# Mutating a nanobody against an archaeal ArsR family regulator

The target was an ArsR family transcriptional regulator from Archaea.

Target sequence: MKKGRPIKSEIRQNVVEILHYIPKAYGYELYKVYVAIFPKVTLRSIYYHLKKGVDLGEFQVNKVEKEKGNYSWGGEAEKIYYALGPNAKPTGNDRVKEYVESKKQQ

Starting nanobody, numbered sequentially along the chain: QVQLQESGGGLVQAGGSLRLSCTTSGRTSSISALSWFRQAPGEEREFVGAINVATGIAYYADSVKGRFTISRDNAKNTFYLQMNSLKTEDTAVYYCAAVDSSSSSSYYVKVYWGQGTQVTVSS

Modelled complex:
Amino acid sequence: MKKGRPIKSEIRQNVVEILHYIPKAYGYELYKVYVAIFPKVTLRSIYYHLKKGVDLGEFQVNKVEKEKGNYSWGGEAEKIYYALGPNAKPTGNDRVKEYVESKKQQ
Amino acid sequence: QVQLQESGGGLVQAGGSLRLSCTTSGRTSSISALSWFRQAPGEEREFVGAINVATGIAYYADSVKGRFTISRDNAKNTFYLQMNSLKTEDTAVYYCAAVDSSSSSSYYVKVYWGQGTQVTVSS
Repeated sequence: MKKGRPIKSEIRQNVVEILHYIPKAYGYELYKVYVAIFPKVTLRSIYYHLKKGVDLGEFQVNKVEKEKGNYSWGGEAEKIYYALGPNAKPTGNDRVKEYVESKKQQ
Repeated sequence: QVQLQESGGGLVQAGGSLRLSCTTSGRTSSISALSWFRQAPGEEREFVGAINVATGIAYYADSVKGRFTISRDNAKNTFYLQMNSLKTEDTAVYYCAAVDSSSSSSYYVKVYWGQGTQVTVSS
């Protein structure tokens, strides 16, 4: 198998850009921001790309909260917050920047 | 599927040093990172640092960068947190964790936790 450029996903790169401007966020929060800026994807797709990105070092688990009340599927509920990992390569996406800045003005 | 056991916590004076150990066992083939977190009373469990399993590269929270170092000994299935120049705000229960992000049977990240070890930094 040839080594080449790092594996890329447009969806995963968009999540990298979101975390560049919102440095710590949990999966559902990332989903909400994503669908406000970019063509719609499913929540499942966001979680898939978060998992893949953690595996690739683009994201890292930054904080974990135990949730009050139980919405865990088969166990203890944890809210996992993600941040950029050491292999992330944010470019400074203008649409993400403008979205985040517009929410701060409100 | 992964068990983690911390050791090495205790009481130390500010400016001092302490080394924590975490021994791992069980299924580790899908573990992408070995991490340290900490939790002070009334606070969330927060990231301290991690080492990427594939590359061996360590990464730290800004609050500990330059003072804490993560290393591992694969022969002993153990990784370490060397804590230098300790401050009273470093007082917390420290947890080691294994981050499972490459299992093909789940599309969610899973974190396996140790039981925690108390670190108390006195002035």

All structures and binding changes were computational predictions rather than measurements.

## Trial 1: A33Q+S102N

The model predicted improved binding for A33Q+S102N. In the binder's CDR1, A33 had made no steady target contact, whereas Q33 lay against target Q60 and V61 and hydrogen-bonded to the V61 backbone. In CDR3, S102 had only grazed target K51 and D55, while N102 settled against D55. Binder S32, I57 and V99 also gained contacts.

Glutamine's longer reach and polar tip offered a plausible explanation, but neither mutation was tested alone. Both were carried forward.

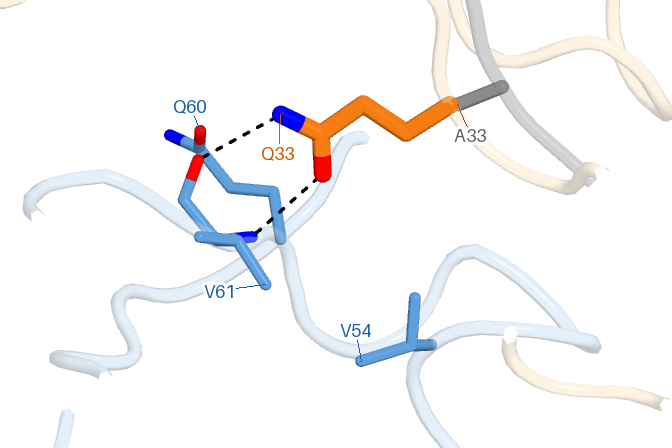
A33Q near target V54, Q60 and V61, with the old side chain in gray, the new one in orange and target residues in blue. Each close-up shows one of several predicted models, with close polar atoms joined by dashes; the text counts only contacts that most of the models share.

## Trial 2: S106N

In silico, S106N left affinity about level with the best design so far. This CDR3 residue hydrogen-bonded to target K51 through its own backbone both before and after the mutation, which probably explained why the side chain mattered little. S106 was retained.

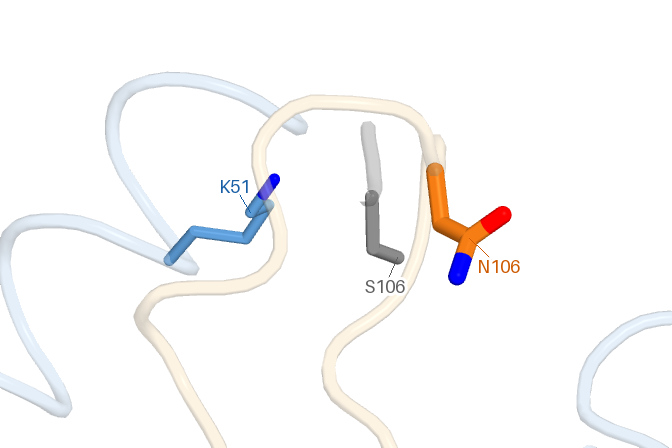
S106N beside target K51.

## Trial 3: Y108W

Y108W appeared to have little effect on predicted binding. Tyrosine and tryptophan at this CDR3 position both rested against target Y47, so the larger ring seemed to offer nothing new. The mutation was not kept.

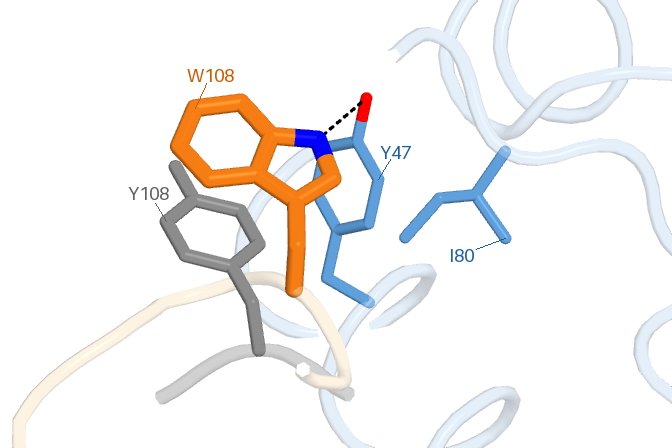
Y108W with target Y47 and I80.

## Trial 4: V111W

The computed effect of V111W, judged against the best design so far, was a large reduction in binding. V111 in CDR3 had only brushed target V61, V64 and I80, and tryptophan pressed against all of them. Elsewhere, binder S101 lost its packing with target V54 and D55 and its hydrogen bond to the D55 backbone.

New hydrogen bonds, from binder N52 to the target V54 backbone and from the S101 backbone to target K51, evidently did not compensate. The bulky ring may have gained its contacts by displacing the rest of the loop. V111 stayed.

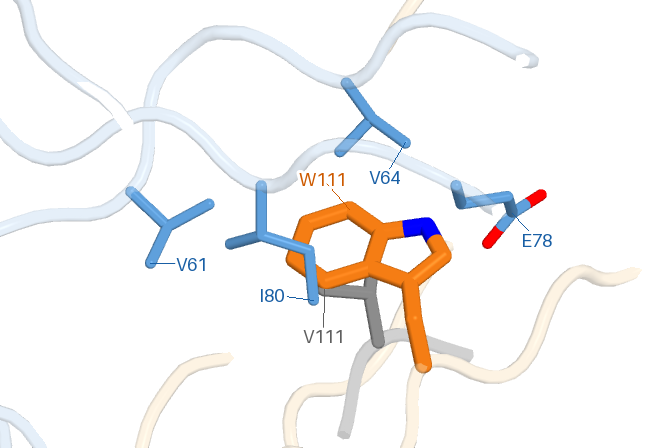
V111W among target V61, V64, E78 and I80.

## Trial 5: V99I

For V99I, the model returned essentially unaltered binding. Either residue at the start of CDR3 made hydrophobic contact with target V61, and isoleucine's extra carbon found no new partner. The design kept V99.

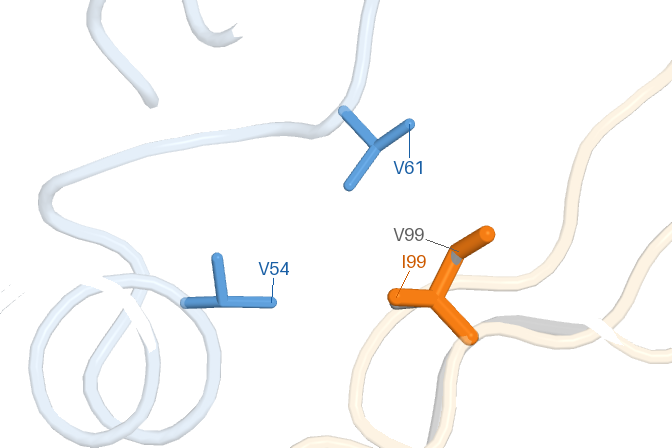
V99I near target V54 and V61.

## Trial 6: S32Y

S32Y was predicted to lower affinity sharply. In CDR1, S32 had sat against target V54 and hydrogen-bonded to D55. Tyrosine gave up both interactions and leaned on D55 instead, while binder S101 and N102 lost their contacts with that aspartate. The S101 backbone gained a bond to target K51, but the ring probably crowded a patch shared by CDR1 and CDR3. The mutation was dropped.

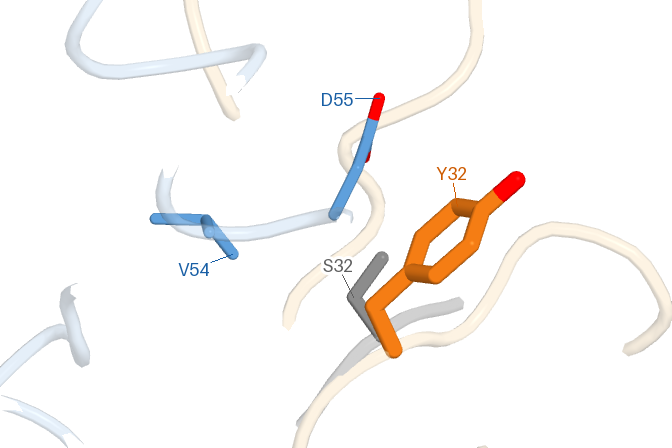
S32Y beside target V54 and D55.

## Trial 7: S101T

S101T appeared to improve modelled binding. Serine had contacted target K51, V54 and D55 and hydrogen-bonded to the D55 backbone. Threonine lay against V54 and D55, with a hydrogen bond now to the D55 side chain. Binder S32 gained packing with D55 as N102 lost it, and binder N52 formed a hydrogen bond to the target V54 backbone.

Threonine keeps a hydroxyl and adds a methyl group, which plausibly suited a target helix presenting valine next to aspartate. S101T joined the best design so far.

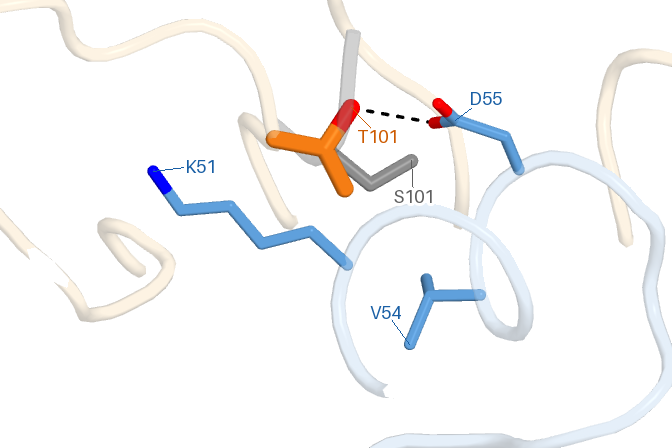
S101T with target K51, V54 and D55.

## Trial 8: T101L

Against the new best design, the predicted effect of T101L was a large loss of binding. Leucine touched target K51 and V54 but had no hydroxyl to bond with D55. CDR1 suffered too, as S32 lost its packing with target V54 and D55, and Q33 with target Q60. Added bulk and lost polarity likely both contributed, outweighing new contacts made by binder N102 and Y107. T101 remained.

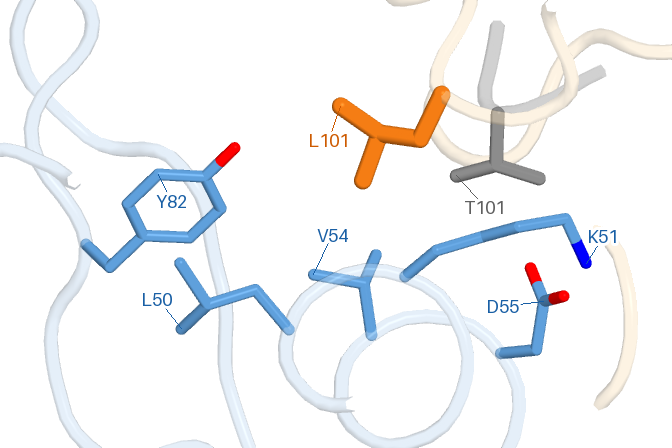
T101L among target L50, K51, V54, D55 and Y82.

## Trial 9: S32A

The model reported about the same binding for S32A. Alanine stayed against target V54 but lost serine's packing and hydrogen bond with D55, while the binder T101 backbone gained a bond to target K51. Taken with the tyrosine result, this suggested that small size mattered more than the hydroxyl at position 32. S32 was kept.

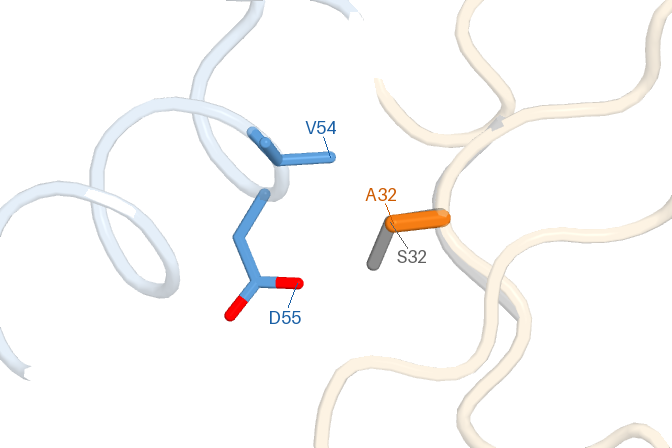
S32A beside target V54 and D55.

## Trial 10: Y107G

In silico, Y107G did not appreciably alter affinity. Y107 in CDR3 had lain against target R44 and Y47 and hydrogen-bonded to R44, whereas glycine merely skimmed target Y47 and K51. The contacts did not explain why removing a whole side chain cost so little. Y107 stayed in place.

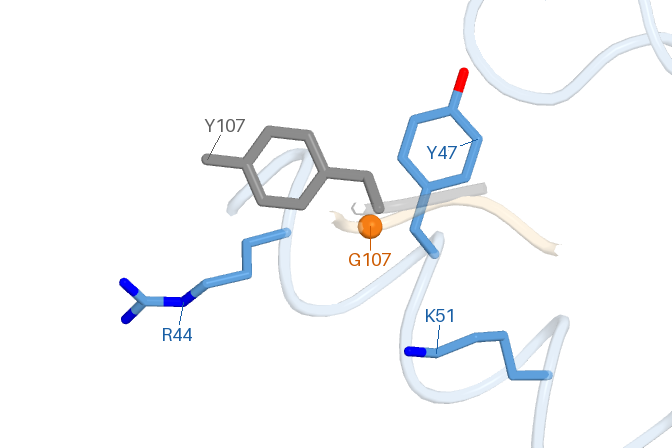
Y107G near target R44, Y47 and K51.

## Trial 11: V109W

V109W appeared to impair predicted binding severely. V109 in CDR3 had contacted target I80, while tryptophan spread across target L50, K51, V54, V61 and Y82. Other CDR3 residues gained contacts as well, but binder S32 lost its packing with target V54 and D55, and Q33 with target Q60.

As at position 111, a large ring seemed to gain local contact at the expense of the fit elsewhere. The mutation was discarded.

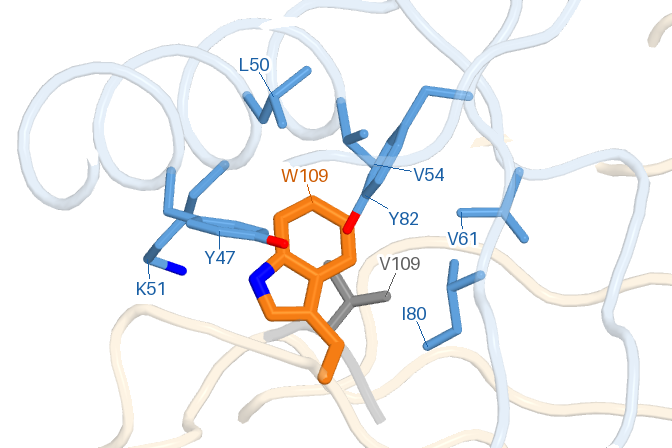
V109W among target L50, K51, V54, V61, I80 and Y82.

## Trial 12: Y108E

The computed effect of Y108E on binding was an improvement over the best design so far. Tyrosine had contacted only target Y47. Glutamate preserved that contact, reached target I80 and formed a hydrogen bond with target Y82.

A carboxylate is a good acceptor for a tyrosine hydroxyl, and glutamate's flexible carbon stem can still lie against nonpolar neighbours. That combination may have supplied what neither aromatic residue had offered here. Y108E was carried forward.

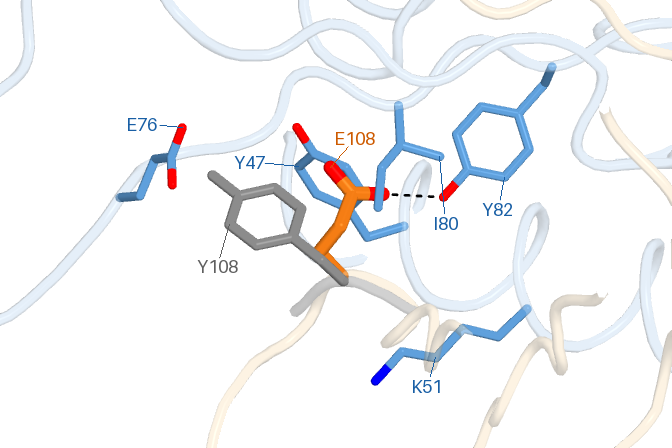
Y108E with target Y47, I80 and Y82.

## Trial 13: Y107V

Model output for Y107V showed essentially unchanged binding. Valine still touched target Y47, but the contacts with target R44 disappeared, as did a hydrogen bond from the binder backbone to target K51. Like glycine before it, valine suggested that the tyrosine contributed little overall. It was not adopted.

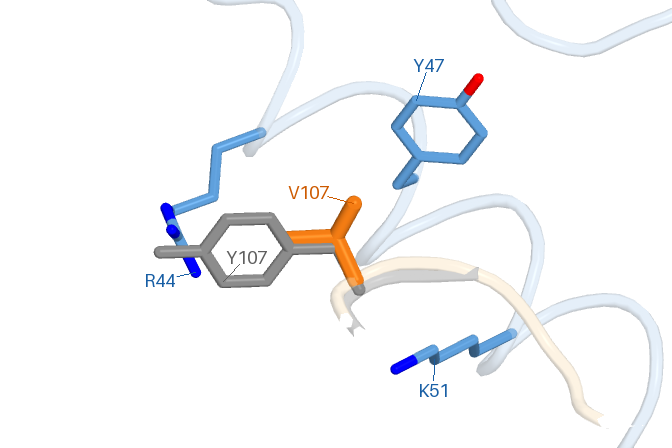
Y107V near target R44, Y47 and K51.

## Trial 14: I57S+V99I

By computation, I57S+V99I was expected to leave affinity about the same. In CDR2, serine maintained isoleucine's contact with target P86, while position 99 again stayed against target V61. Binder V111 picked up a contact with target I80. Both mutated positions thus kept their partners, consistent with the neutral result, and neither mutation was retained.

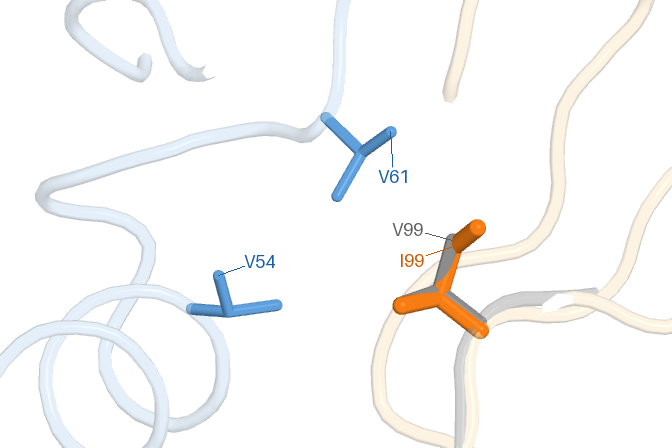
V99I beside target V54 and V61.

## Trial 15: I57L

I57L appeared to make little difference to predicted binding. Leucine met target P86 as isoleucine had, and binder N52 gained a contact with target G57. The target loop around P86 seemed undemanding about which side chain position 57 offered. I57 remained.

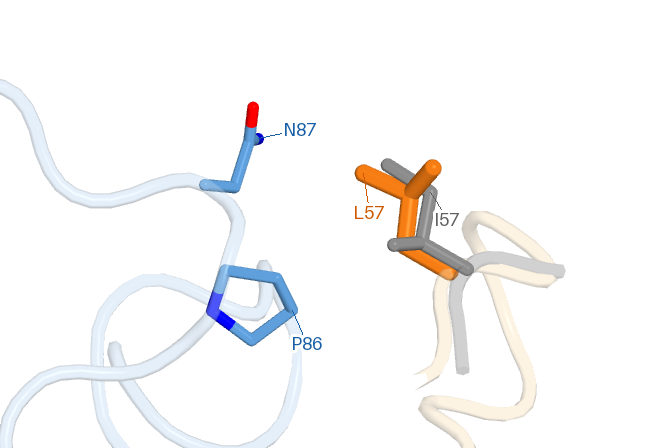
I57L near target P86 and N87.

## Trial 16: Y107P+V109L

Judged against the best design so far, the modelled effect of Y107P+V109L was neutral. Proline lost contact with target R44 but kept Y47 and the backbone hydrogen bond to K51. Leucine added target K51, V54 and V61 to valine's contacts with I80 and Y82. Meanwhile, binder V111 reached target I80, and the binder S106 backbone lost its bond to K51.

In this pairing at least, position 109 seemed to accommodate moderate growth without benefiting from it. Neither mutation was kept.

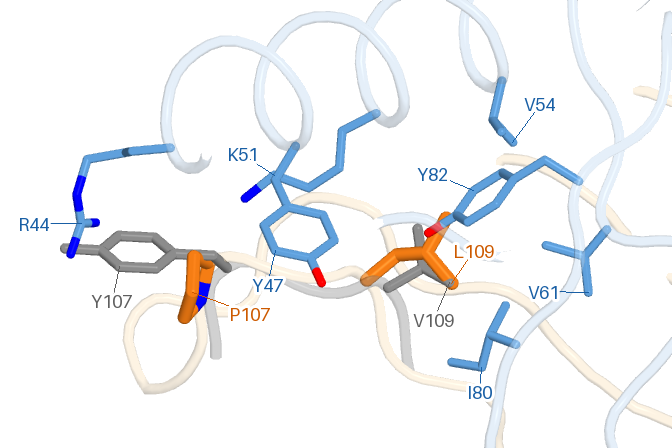
Y107P+V109L with target R44, Y47, K51, V54, V61, I80 and Y82.

## Trial 17: T101W

The model predicted impaired binding for T101W. Like threonine in the best design so far, tryptophan contacted target K51, V54 and D55 and hydrogen-bonded to D55. However, binder S32 lost its hydrogen bond to target D55, binder N52 its bond to the target V54 backbone, and binder Y107 its packing with target Y47.

The ring probably disturbed its neighbours, although binder V109 gained contacts. Keeping a bond to D55 may have made the penalty smaller than leucine's. T101 was retained.

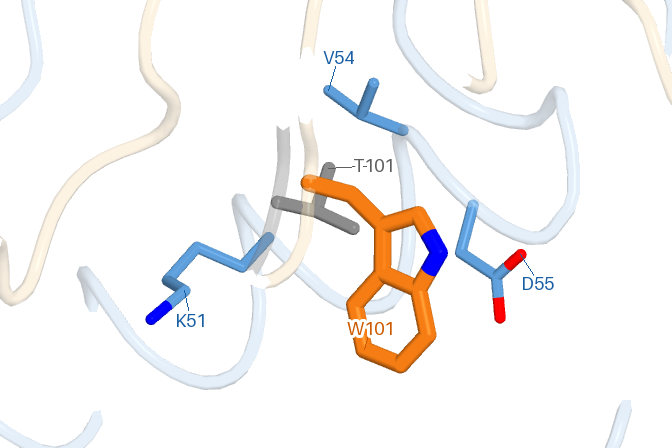
T101W beside target K51, V54 and D55.

## Trial 18: V99I+Y107P

In silico, V99I+Y107P left affinity roughly where it was. Isoleucine preserved the contact with target V61, and proline again gave up target R44 while holding Y47 and the backbone bond to K51. New contacts from binder V109 to target K51 and from binder V111 to target I80 brought no evident net gain. The pair was not adopted.

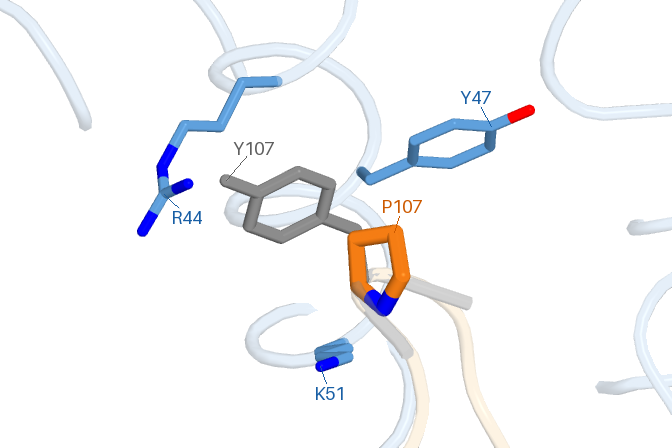
Y107P near target R44, Y47 and K51.

## The final design

The best design overall came from trial 12 and carried A33Q+S101T+S102N+Y108E. Its predicted binding was far better than the starting nanobody's, and its interface was modelled with confidence.

Final sequence: QVQLQESGGGLVQAGGSLRLSCTTSGRTSSISQLSWFRQAPGEEREFVGAINVATGIAYYADSVKGRFTISRDNAKNTFYLQMNSLKTEDTAVYYCAAVDTNSSSSYEVKVYWGQGTQVTVSS

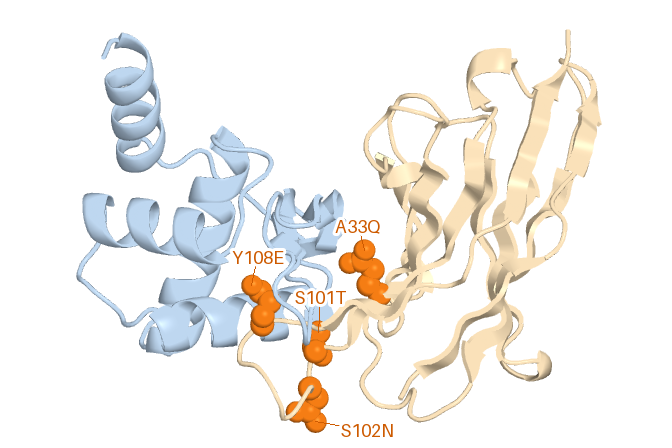
The whole final complex, with the target in pale blue, the binder in pale orange and side chains that differ from the start as orange spheres.

## What this target wants from a binder

The predictions favored modestly sized polar side chains that combined packing with a hydrogen bond. Threonine at binder position 101 suited the helical patch at target K51, V54 and D55, and glutamate at 108 suited target Y47, I80 and Y82. Glutamine at 33 reached the target strand at Q60 and V61, although its benefit was seen only together with N102.

Around these positions, the predictions favored a small residue at binder 32 and compact hydrophobic residues at 99, 109 and 111. Binder N52 and the backbones of 106 and 107 supplied further hydrogen bonds to the target helix. Binder Y59 met target Q60 and P86, and framework F37, E44, F47 and W113 lined target N62 to V64, with a salt bridge from E44 to K63, but their preferences went untested. Binder positions 57, 106 and 107 tolerated every replacement tried.

The changes to avoid were tyrosine at binder 32, leucine or tryptophan at 101, and tryptophan at 109 or 111. Each added bulk, weakened predicted binding and cost other binder residues contacts with target V54 or D55, even when the new side chain itself touched more of the target.